User: Which surface of this bacterial DUF2442 domain-containing protein does my 77-residue minibinder cover?

Target: MVYFVVRTEITNISNHGVWLLSNDRELFLSYDDFPWFRDAPVGKILKVEEPTPDHFYWPDLDVDIGIETIEHPERFPLKFK

Starting binder: SADANVARMSKEAILDMLDHLIGVFRDGGSPEGEALARRLLASVRASPEVTPEQRATFREILALHVALRRELRARAQ

In silico complex, binder last:
Amino acid sequence: MVYFVVRTEITNISNHGVWLLSNDRELFLSYDDFPWFRDAPVGKILKVEEPTPDHFYWPDLDVDIGIETIEHPERFPLKFK
Amino acid sequence: SADANVARMSKEAILDMLDHLIGVFRDGGSPEGEALARRLLASVRASPEVTPEQRATFREILALHVALRRELRARAQ
Repeated sequence: MVYFVVRTEITNISNHGVWLLSNDRELFLSYDDFPWFRDAPVGKILKVEEPTPDHFYWPDLDVDIGIETIEHPERFPLKFK
Repeated sequence: SADANVARMSKEAILDMLDHLIGVFRDGGSPEGEALARRLLASVRASPEVTPEQRATFREILALHVALRRELRARAQ
């Protein structure tokens, strides 16, 4: 399989959440649904990986989120530890 | 899918991203994207609730943004 030029990356960090580009899709992770990002340093948010398709990992935050959770956060209630 | 993600976004989150993308399209040389984002921004501001048609236009704008990033990345290679 030929890899595409477009990669997994954070395209915007706003007052309302984090924007993630993956596989030609721009995904939104609100701070209300994904509270780990609300007070995280920008440099840690920007460091995202996609170790397997549609699964995202932030190594410096130790956060692992699948695309189903991003698209349907109401099905996967998330809590601070 | 992308439809479910955009369908959940608040009016304020959409407006914030549109404002950001206007700058991105302007700086990246995409007058089509800039014009469409500006028109949608004005439309959403005037609307008490974000309509399905406005959400569809927002998805088109996000696609234009992806296309712009691909183009700019290709030029940097």

Advisor: Its helices lie across the target's strands, covering aromatic Trp19 and Phe28, with His16 and several acidic residues nearby. All structures and binding outcomes here are computed predictions, not measurements.

User: For the first round, is p.Asn5Asp with p.Ala13Gly and p.Arg70His favourable or unfavourable for binding?

Advisor: Strongly unfavourable, by prediction. Binder Asn5 originally hydrogen-bonds to the backbone of target Phe28, Ala13 rests against target His16 and Phe28, and Arg70 pairs with target Asp24. The variant cannot be placed reliably, so its contacts are unknown. The starting sequence remains the working design.

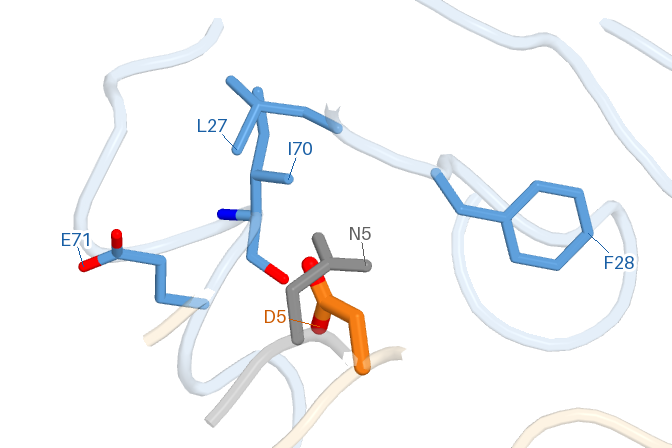
Binder p.Asn5Asp near target Phe28 and Ile70, with the old side chain gray, the new orange and target residues blue. Here and below, any dashes link polar atoms that lie close in one sampled model; the text follows the consensus of the predictions, so the two can differ.

User: Could p.Asp3Glu, p.Met17Lys and p.Arg69Leu weaken the interaction?

Advisor: Unlikely; they are predicted to strengthen it. Like methionine, binder Lys17 lies against target Trp19, but its charged tip adds a salt bridge to target Glu26. Binder position 69 trades a bridge to target Glu9 for contact with Tyr3, while binder position 3 stays unengaged. The new bridge plausibly helps, though the pose also shifts and no mutation is isolated. All three carry forward.

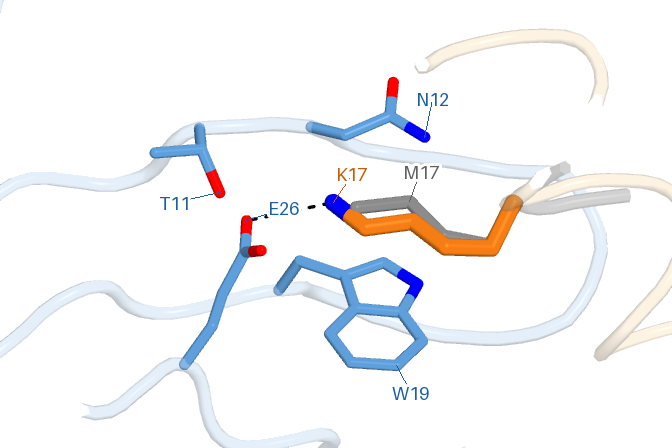
Binder p.Met17Lys beside target Trp19 and Glu26.

User: How's binding affected by p.Ala4Gln, p.Asn5Lys and p.His65Lys?

Advisor: Very negatively, in the model. In the working design, Ala4 grazes the target, Asn5 bonds to the backbone of target Phe28 and Ile70, and His65 bonds to target Tyr3 and Glu26. Longer lysines may not reproduce those hydrogen bonds, but no dependable pose emerges to check.

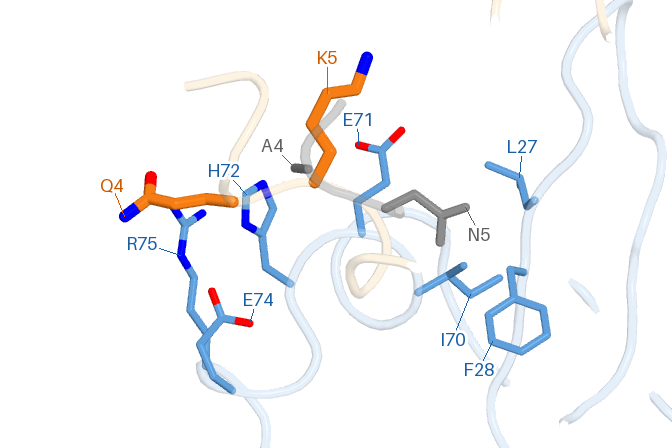
Binder p.Asn5Lys and p.Ala4Gln, overlaid on the earlier pose, near target Phe28, Ile70 and Glu71.

User: Does the p.Leu64Phe variant retain less affinity than the working design?

Advisor: Yes, its predicted affinity is lower. Binder Leu64 touches target Asp24, and phenylalanine also reaches target Leu21 and Arg25. That wider contact doesn't explain the loss.

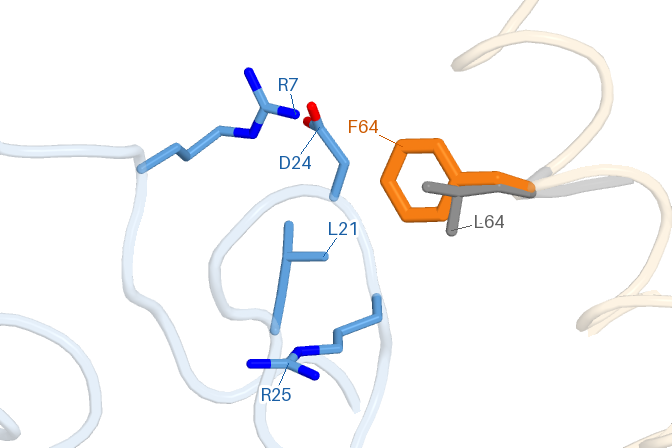
Binder p.Leu64Phe near target Leu21, Asp24 and Arg25.

User: Would p.Ala4Arg, p.Lys17Val and p.His20Thr tighten or loosen the grip?

Advisor: Loosen it sharply, the prediction says, leaving no trustworthy pose. Valine cannot replace binder Lys17's bridge to target Glu26, and threonine may not reach target Asn12 as His20 does. Both also suit helices poorly, while binder Arg4 adds bulk where alanine skims target Glu71 and His72. Any of these could contribute.

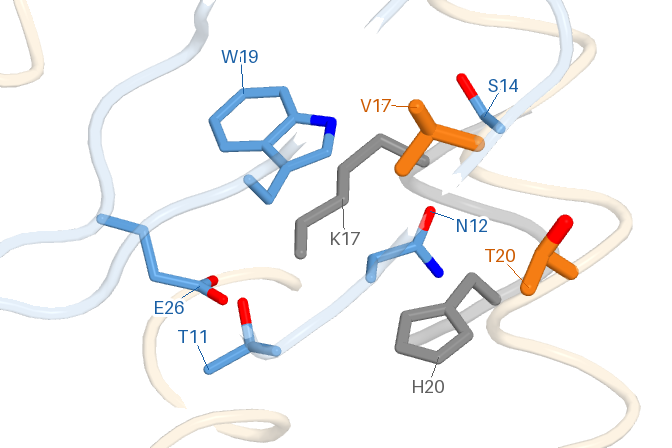
Binder p.Lys17Val and p.His20Thr near target Asn12, Trp19 and Glu26.

User: I need a binder at least as good as the working design. Does p.Ala13Gly alone clear that bar?

Advisor: No, its modelled binding falls short. Binder Ala13 sits against target His16, which glycine only brushes, and the pose shifts. Removing the methyl group probably costs both packing and helix stability.

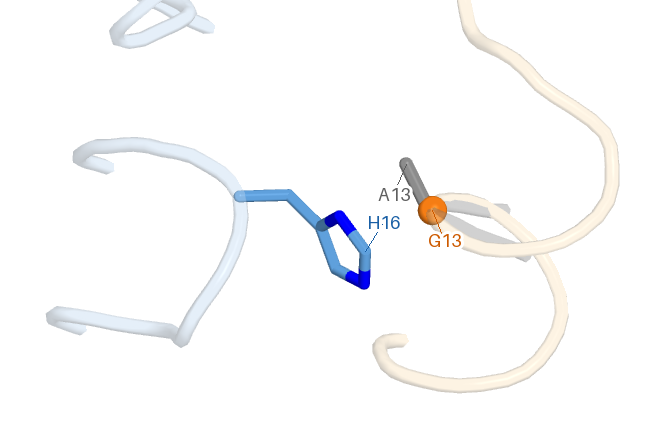
Binder p.Ala13Gly beside target His16.

User: State whether p.Asn5Gly with p.Ile61Val and p.Leu68Ala is favourable or unfavourable.

Advisor: Unfavourable, as computed. Binder position 5 loses its hydrogen bonds to the target backbone, while positions 61 and 68 let go of target Glu26 and Tyr3, respectively. The binder resettles and gains contacts elsewhere, apparently too little to offset three shortened side chains.

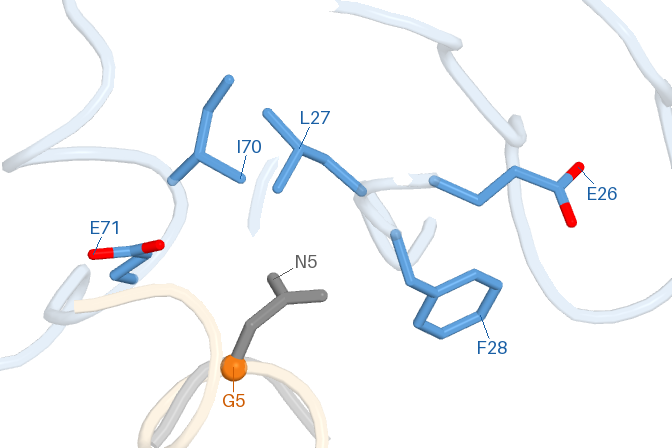
Binder p.Asn5Gly near target Phe28, Ile70 and Glu71.

User: Could p.Ser30Ala weaken the interaction?

Advisor: Unlikely; it is expected to strengthen it. Neither side chain in this binder loop holds the target, so any effect seems indirect. The pose shifts: binder Arg8 gains a salt bridge to target Glu74 and contact with Pro73, and binder Ala13 meets target Phe28, though some other contacts lapse. The mutation joins the working design.

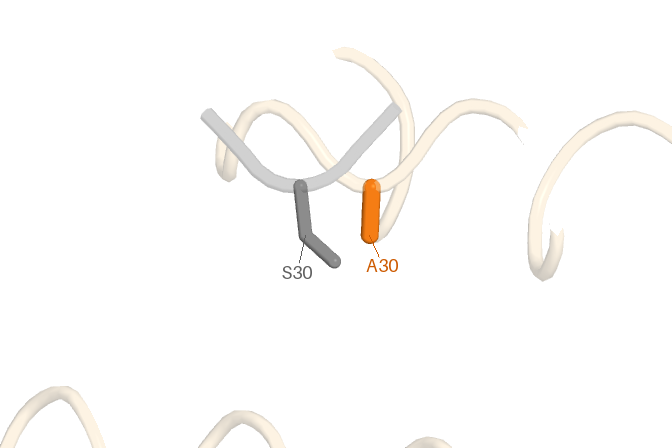
Binder p.Ser30Ala, with no target residue close enough to draw.

User: What do p.Met9Glu, p.Lys17Phe and p.His65Tyr do to binding?

Advisor: They greatly reduce it in the prediction, and the variant's placement is uncertain. Binder Met9 covers target Trp19 and Phe28, where burying a charged glutamate would probably be costly. The other mutations replace Lys17 and His65, both polar partners of target Glu26.

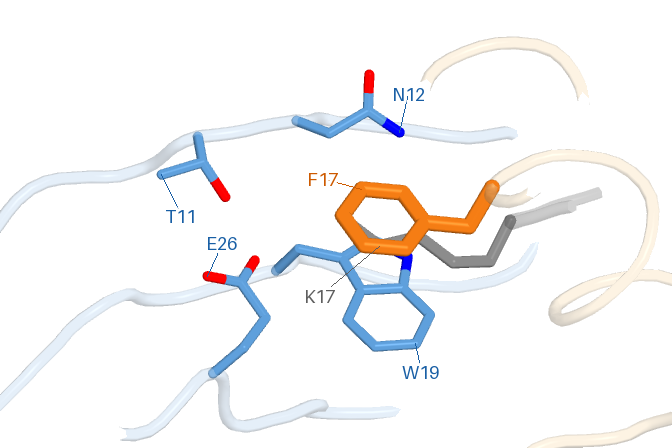
Binder p.Lys17Phe near target Trp19 and Glu26.

User: Does a variant with p.Glu12Ala, p.Asp16Asn and p.Val66Ala retain less affinity?

Advisor: Yes, far less, as modelled. Binder position 12 still skims target His16, and Asn16 keeps its contact there while adding a hydrogen bond to target Ser14. However, binder Ala66 nearly loses target Asp24, and Ser1 loses its backbone bond to target Glu71. Reduced packing or the removal of two negative charges may outweigh the new bond.

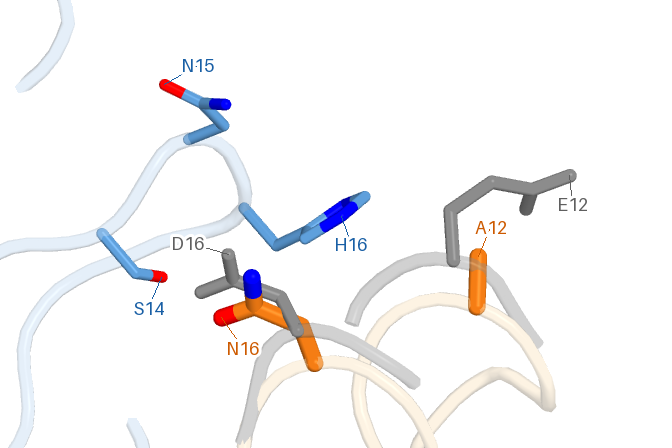
Binder p.Asp16Asn and p.Glu12Ala near target Ser14 and His16.

User: Would p.Lys17Gln, p.Ala30Asp and p.His65Tyr tighten or loosen the hold?

Advisor: Loosen it, by prediction. Binder Gln17 hydrogen-bonds to target Asn12 and Trp19 but lacks lysine's bridge to target Glu26. Binder Tyr65 leans on that glutamate without histidine's hydrogen bond, and position 30 stays out of contact. This suggests the glutamate prefers charged or hydrogen-bonding partners to packing alone.

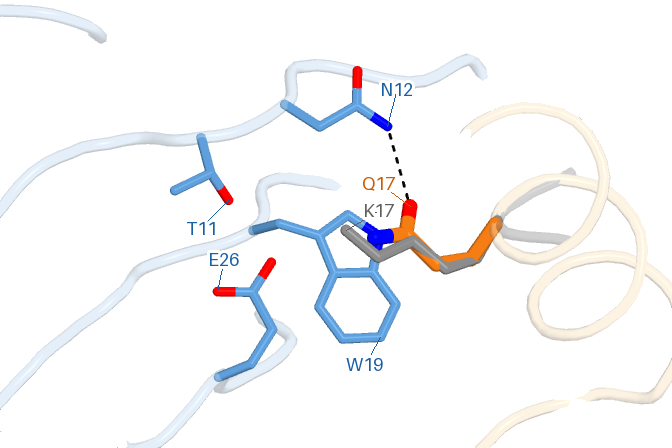
Binder p.Lys17Gln beside target Asn12, Trp19 and Glu26.

User: Does p.Ser1Ile at least match the working design?

Advisor: No, its expected binding is weaker. Binder Ser1 makes a backbone hydrogen bond to target Glu71, whereas isoleucine simply rests against that residue. A polar side chain may suit this end of the chain better.

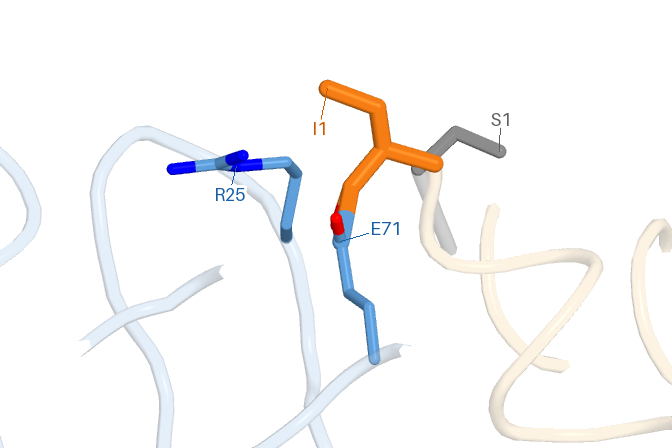
Binder p.Ser1Ile near target Arg25 and Glu71.

User: Is a round of p.Arg8Trp, p.Glu12Val and p.Phe58Val favourable or unfavourable?

Advisor: Highly unfavourable for predicted binding. Binder Trp8 touches target Glu74 but forfeits arginine's bridges to it and to target Asp33. Binder Val58 no longer reaches target Trp19. Val12 gains closer contact with target His16, while binder Ala13 loses its own. Lost charge pairing and aromatic packing are both plausible causes.

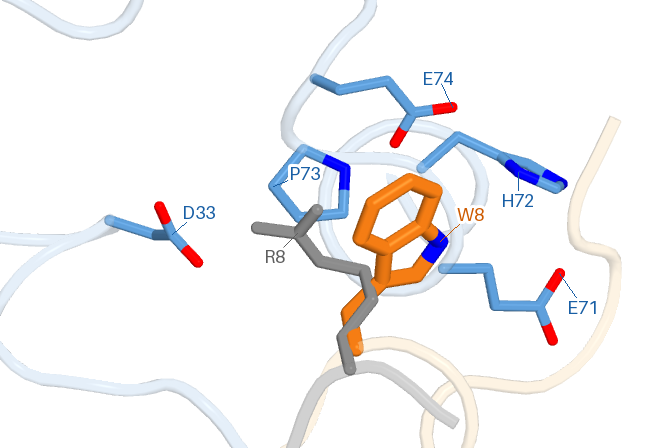
Binder p.Arg8Trp near target Asp33, Pro73 and Glu74.

User: Could p.Phe58Leu by itself weaken the interaction?

Advisor: Yes, the model suggests it does. Binder Phe58 lies against target Trp19, while leucine makes no lasting contact. Being hydrophobic seems insufficient here without the ring's reach.

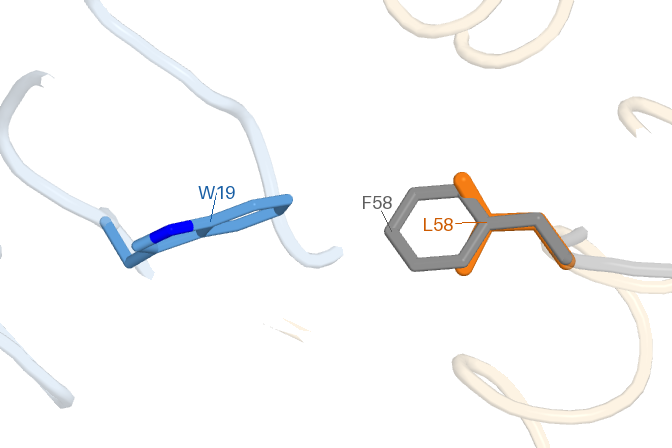
Binder p.Phe58Leu beside target Trp19.

User: How's binding affected by p.Asp16Tyr, p.His20Lys and p.Gln77Glu?

Advisor: It is predicted to suffer badly. Binder Tyr16 spreads from target His16 onto Ser14, Lys20 largely gives up histidine's contact with target Asn12, and position 77 loses a faint touch on target Tyr3. The original residues may fit this polar patch better, but the effects can't be separated.

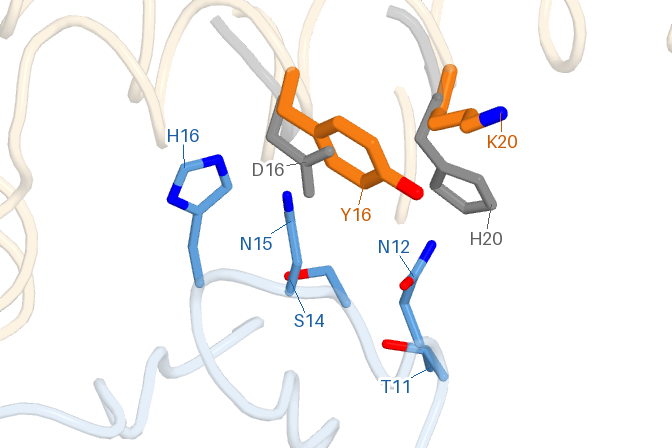
Binder p.Asp16Tyr and p.His20Lys near target Asn12, Ser14 and His16.

User: With p.Ser1Arg, p.Glu12Gln and p.Arg73Lys, is less affinity retained?

Advisor: Yes, much less, as computed. Binder Lys73 preserves arginine's bridge to target Glu9, and Gln12 engages target His16 more fully. Binder position 1 loses its backbone bond to target Glu71, and Ala13 leaves target Phe28. These modest changes don't readily explain so large a drop.

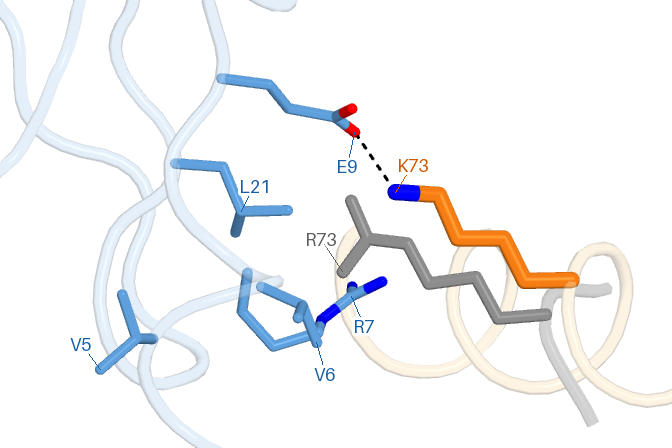
Binder p.Arg73Lys near target Arg7, Glu9 and Leu21.

User: Would p.Ser10Thr, p.Asp19Glu and p.Thr57Val tighten or loosen the grip?

Advisor: Tighten it, according to the prediction. None of these binder positions steadily touches the target before or after, so contacts offer no explanation. Glutamate suits helices better than aspartate, making a steadier fold one possibility. All three enter the working design.

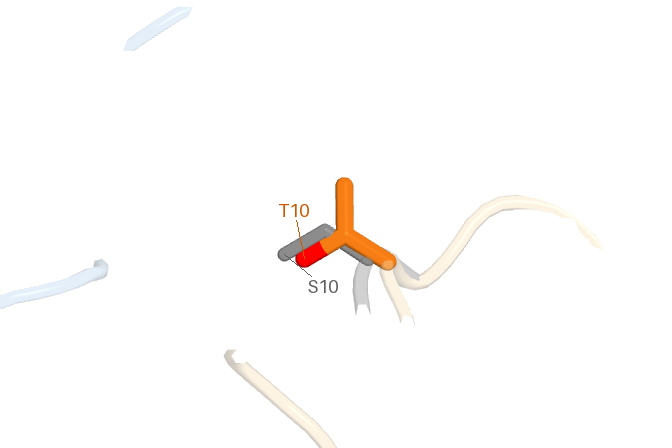
Binder p.Ser10Thr, with no target residue near enough to show.

User: I need to equal or beat that design. Do p.Asn5Val, p.Asp16Asn and p.Lys17Met manage it?

Advisor: No, modelled binding falls far short. Binder Val5 touches target Phe28 and Ile70, but its side chain cannot hydrogen-bond to their backbone. Binder Met17 keeps target Trp19 but loses the Glu26 bridge. Although binder Asn16 again bonds to target Ser14, packing seems a poor substitute for the lost polar links.

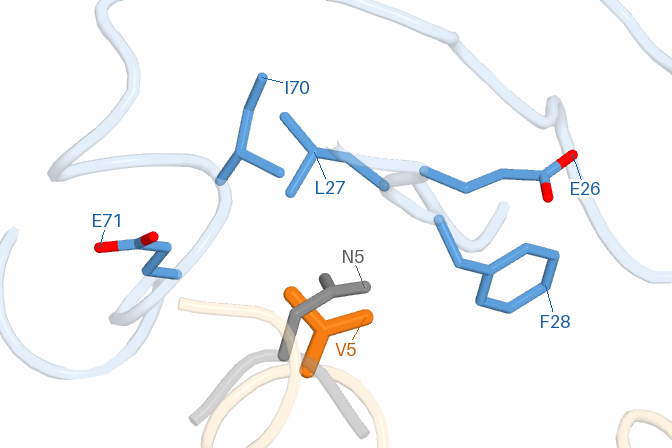
Binder p.Asn5Val near target Phe28, Ile70 and Glu71.

User: Is p.Ser1Ala favourable or unfavourable?

Advisor: Unfavourable, in the prediction. Binder Ser1 has no persistent contact in the current working design. Alanine gains a backbone bond to target Glu71, while binder Asn5 loses contact with target Leu27. The cause is unclear, but that bond alone evidently doesn't decide the outcome.

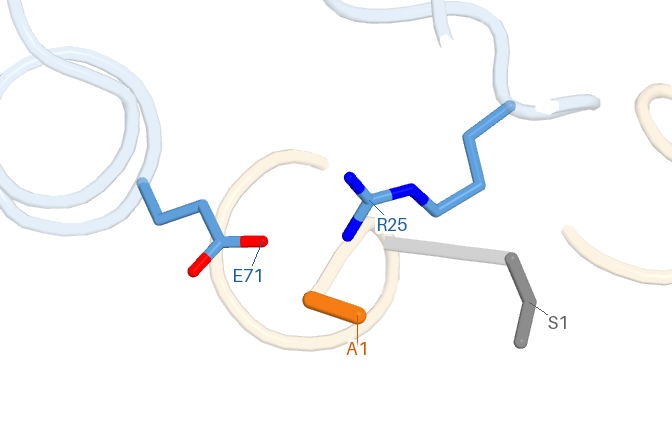
Binder p.Ser1Ala near target Arg25 and Glu71, with the old binder overlaid on the new pose.

User: Which design comes out best, and what does this target want?

Advisor: The best carries p.Asp3Glu, p.Ser10Thr, p.Met17Lys, p.Asp19Glu, p.Ser30Ala, p.Thr57Val and p.Arg69Leu. It is predicted to bind far better than the start, with a confidently modelled interface.

Final binder: SAEANVARMTKEAILDKLEHLIGVFRDGGAPEGEALARRLLASVRASPEVTPEQRAVFREILALHVALLRELRARAQ

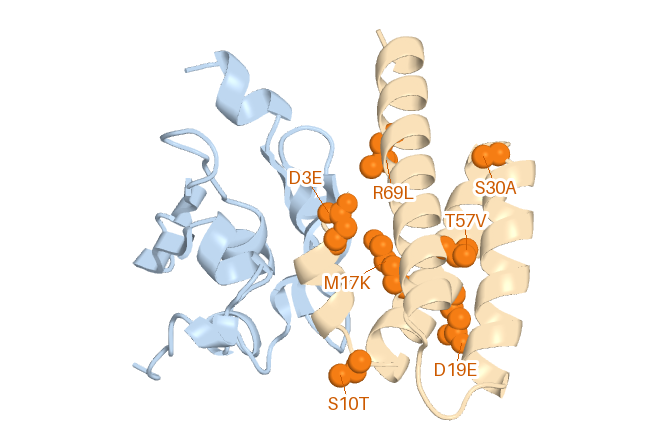
The final complex, with the target pale blue, the binder pale orange and side chains that differ from the start as orange spheres.

The predictions favour hydrophobic cover over target Trp19 and Phe28, supplied by binder Met9, Ala13, Phe58 and Leu62. Single mutations support keeping the methyl group at 13 and the aromatic ring at 58.

Around that centre, they favour matched polar partners. Binder Asn5 bonds to the target backbone, Lys17 and His65 hold target Glu26, and Arg8 bridges target Asp33 and Glu74. Binder Asp16 and His20 meet target His16 and Asn12, while binder Val66 and Arg70 engage target Asp24, and binder Arg73 pairs with target Glu9. These positions change only in combined mutations, so their individual importance is less certain.

The predictions argue against trading those polar links for packing alone, putting phenylalanine at binder position 64 or replacing binder Ser1. Extra contacts need not improve computed binding, whereas conservative mutations outside the interface can.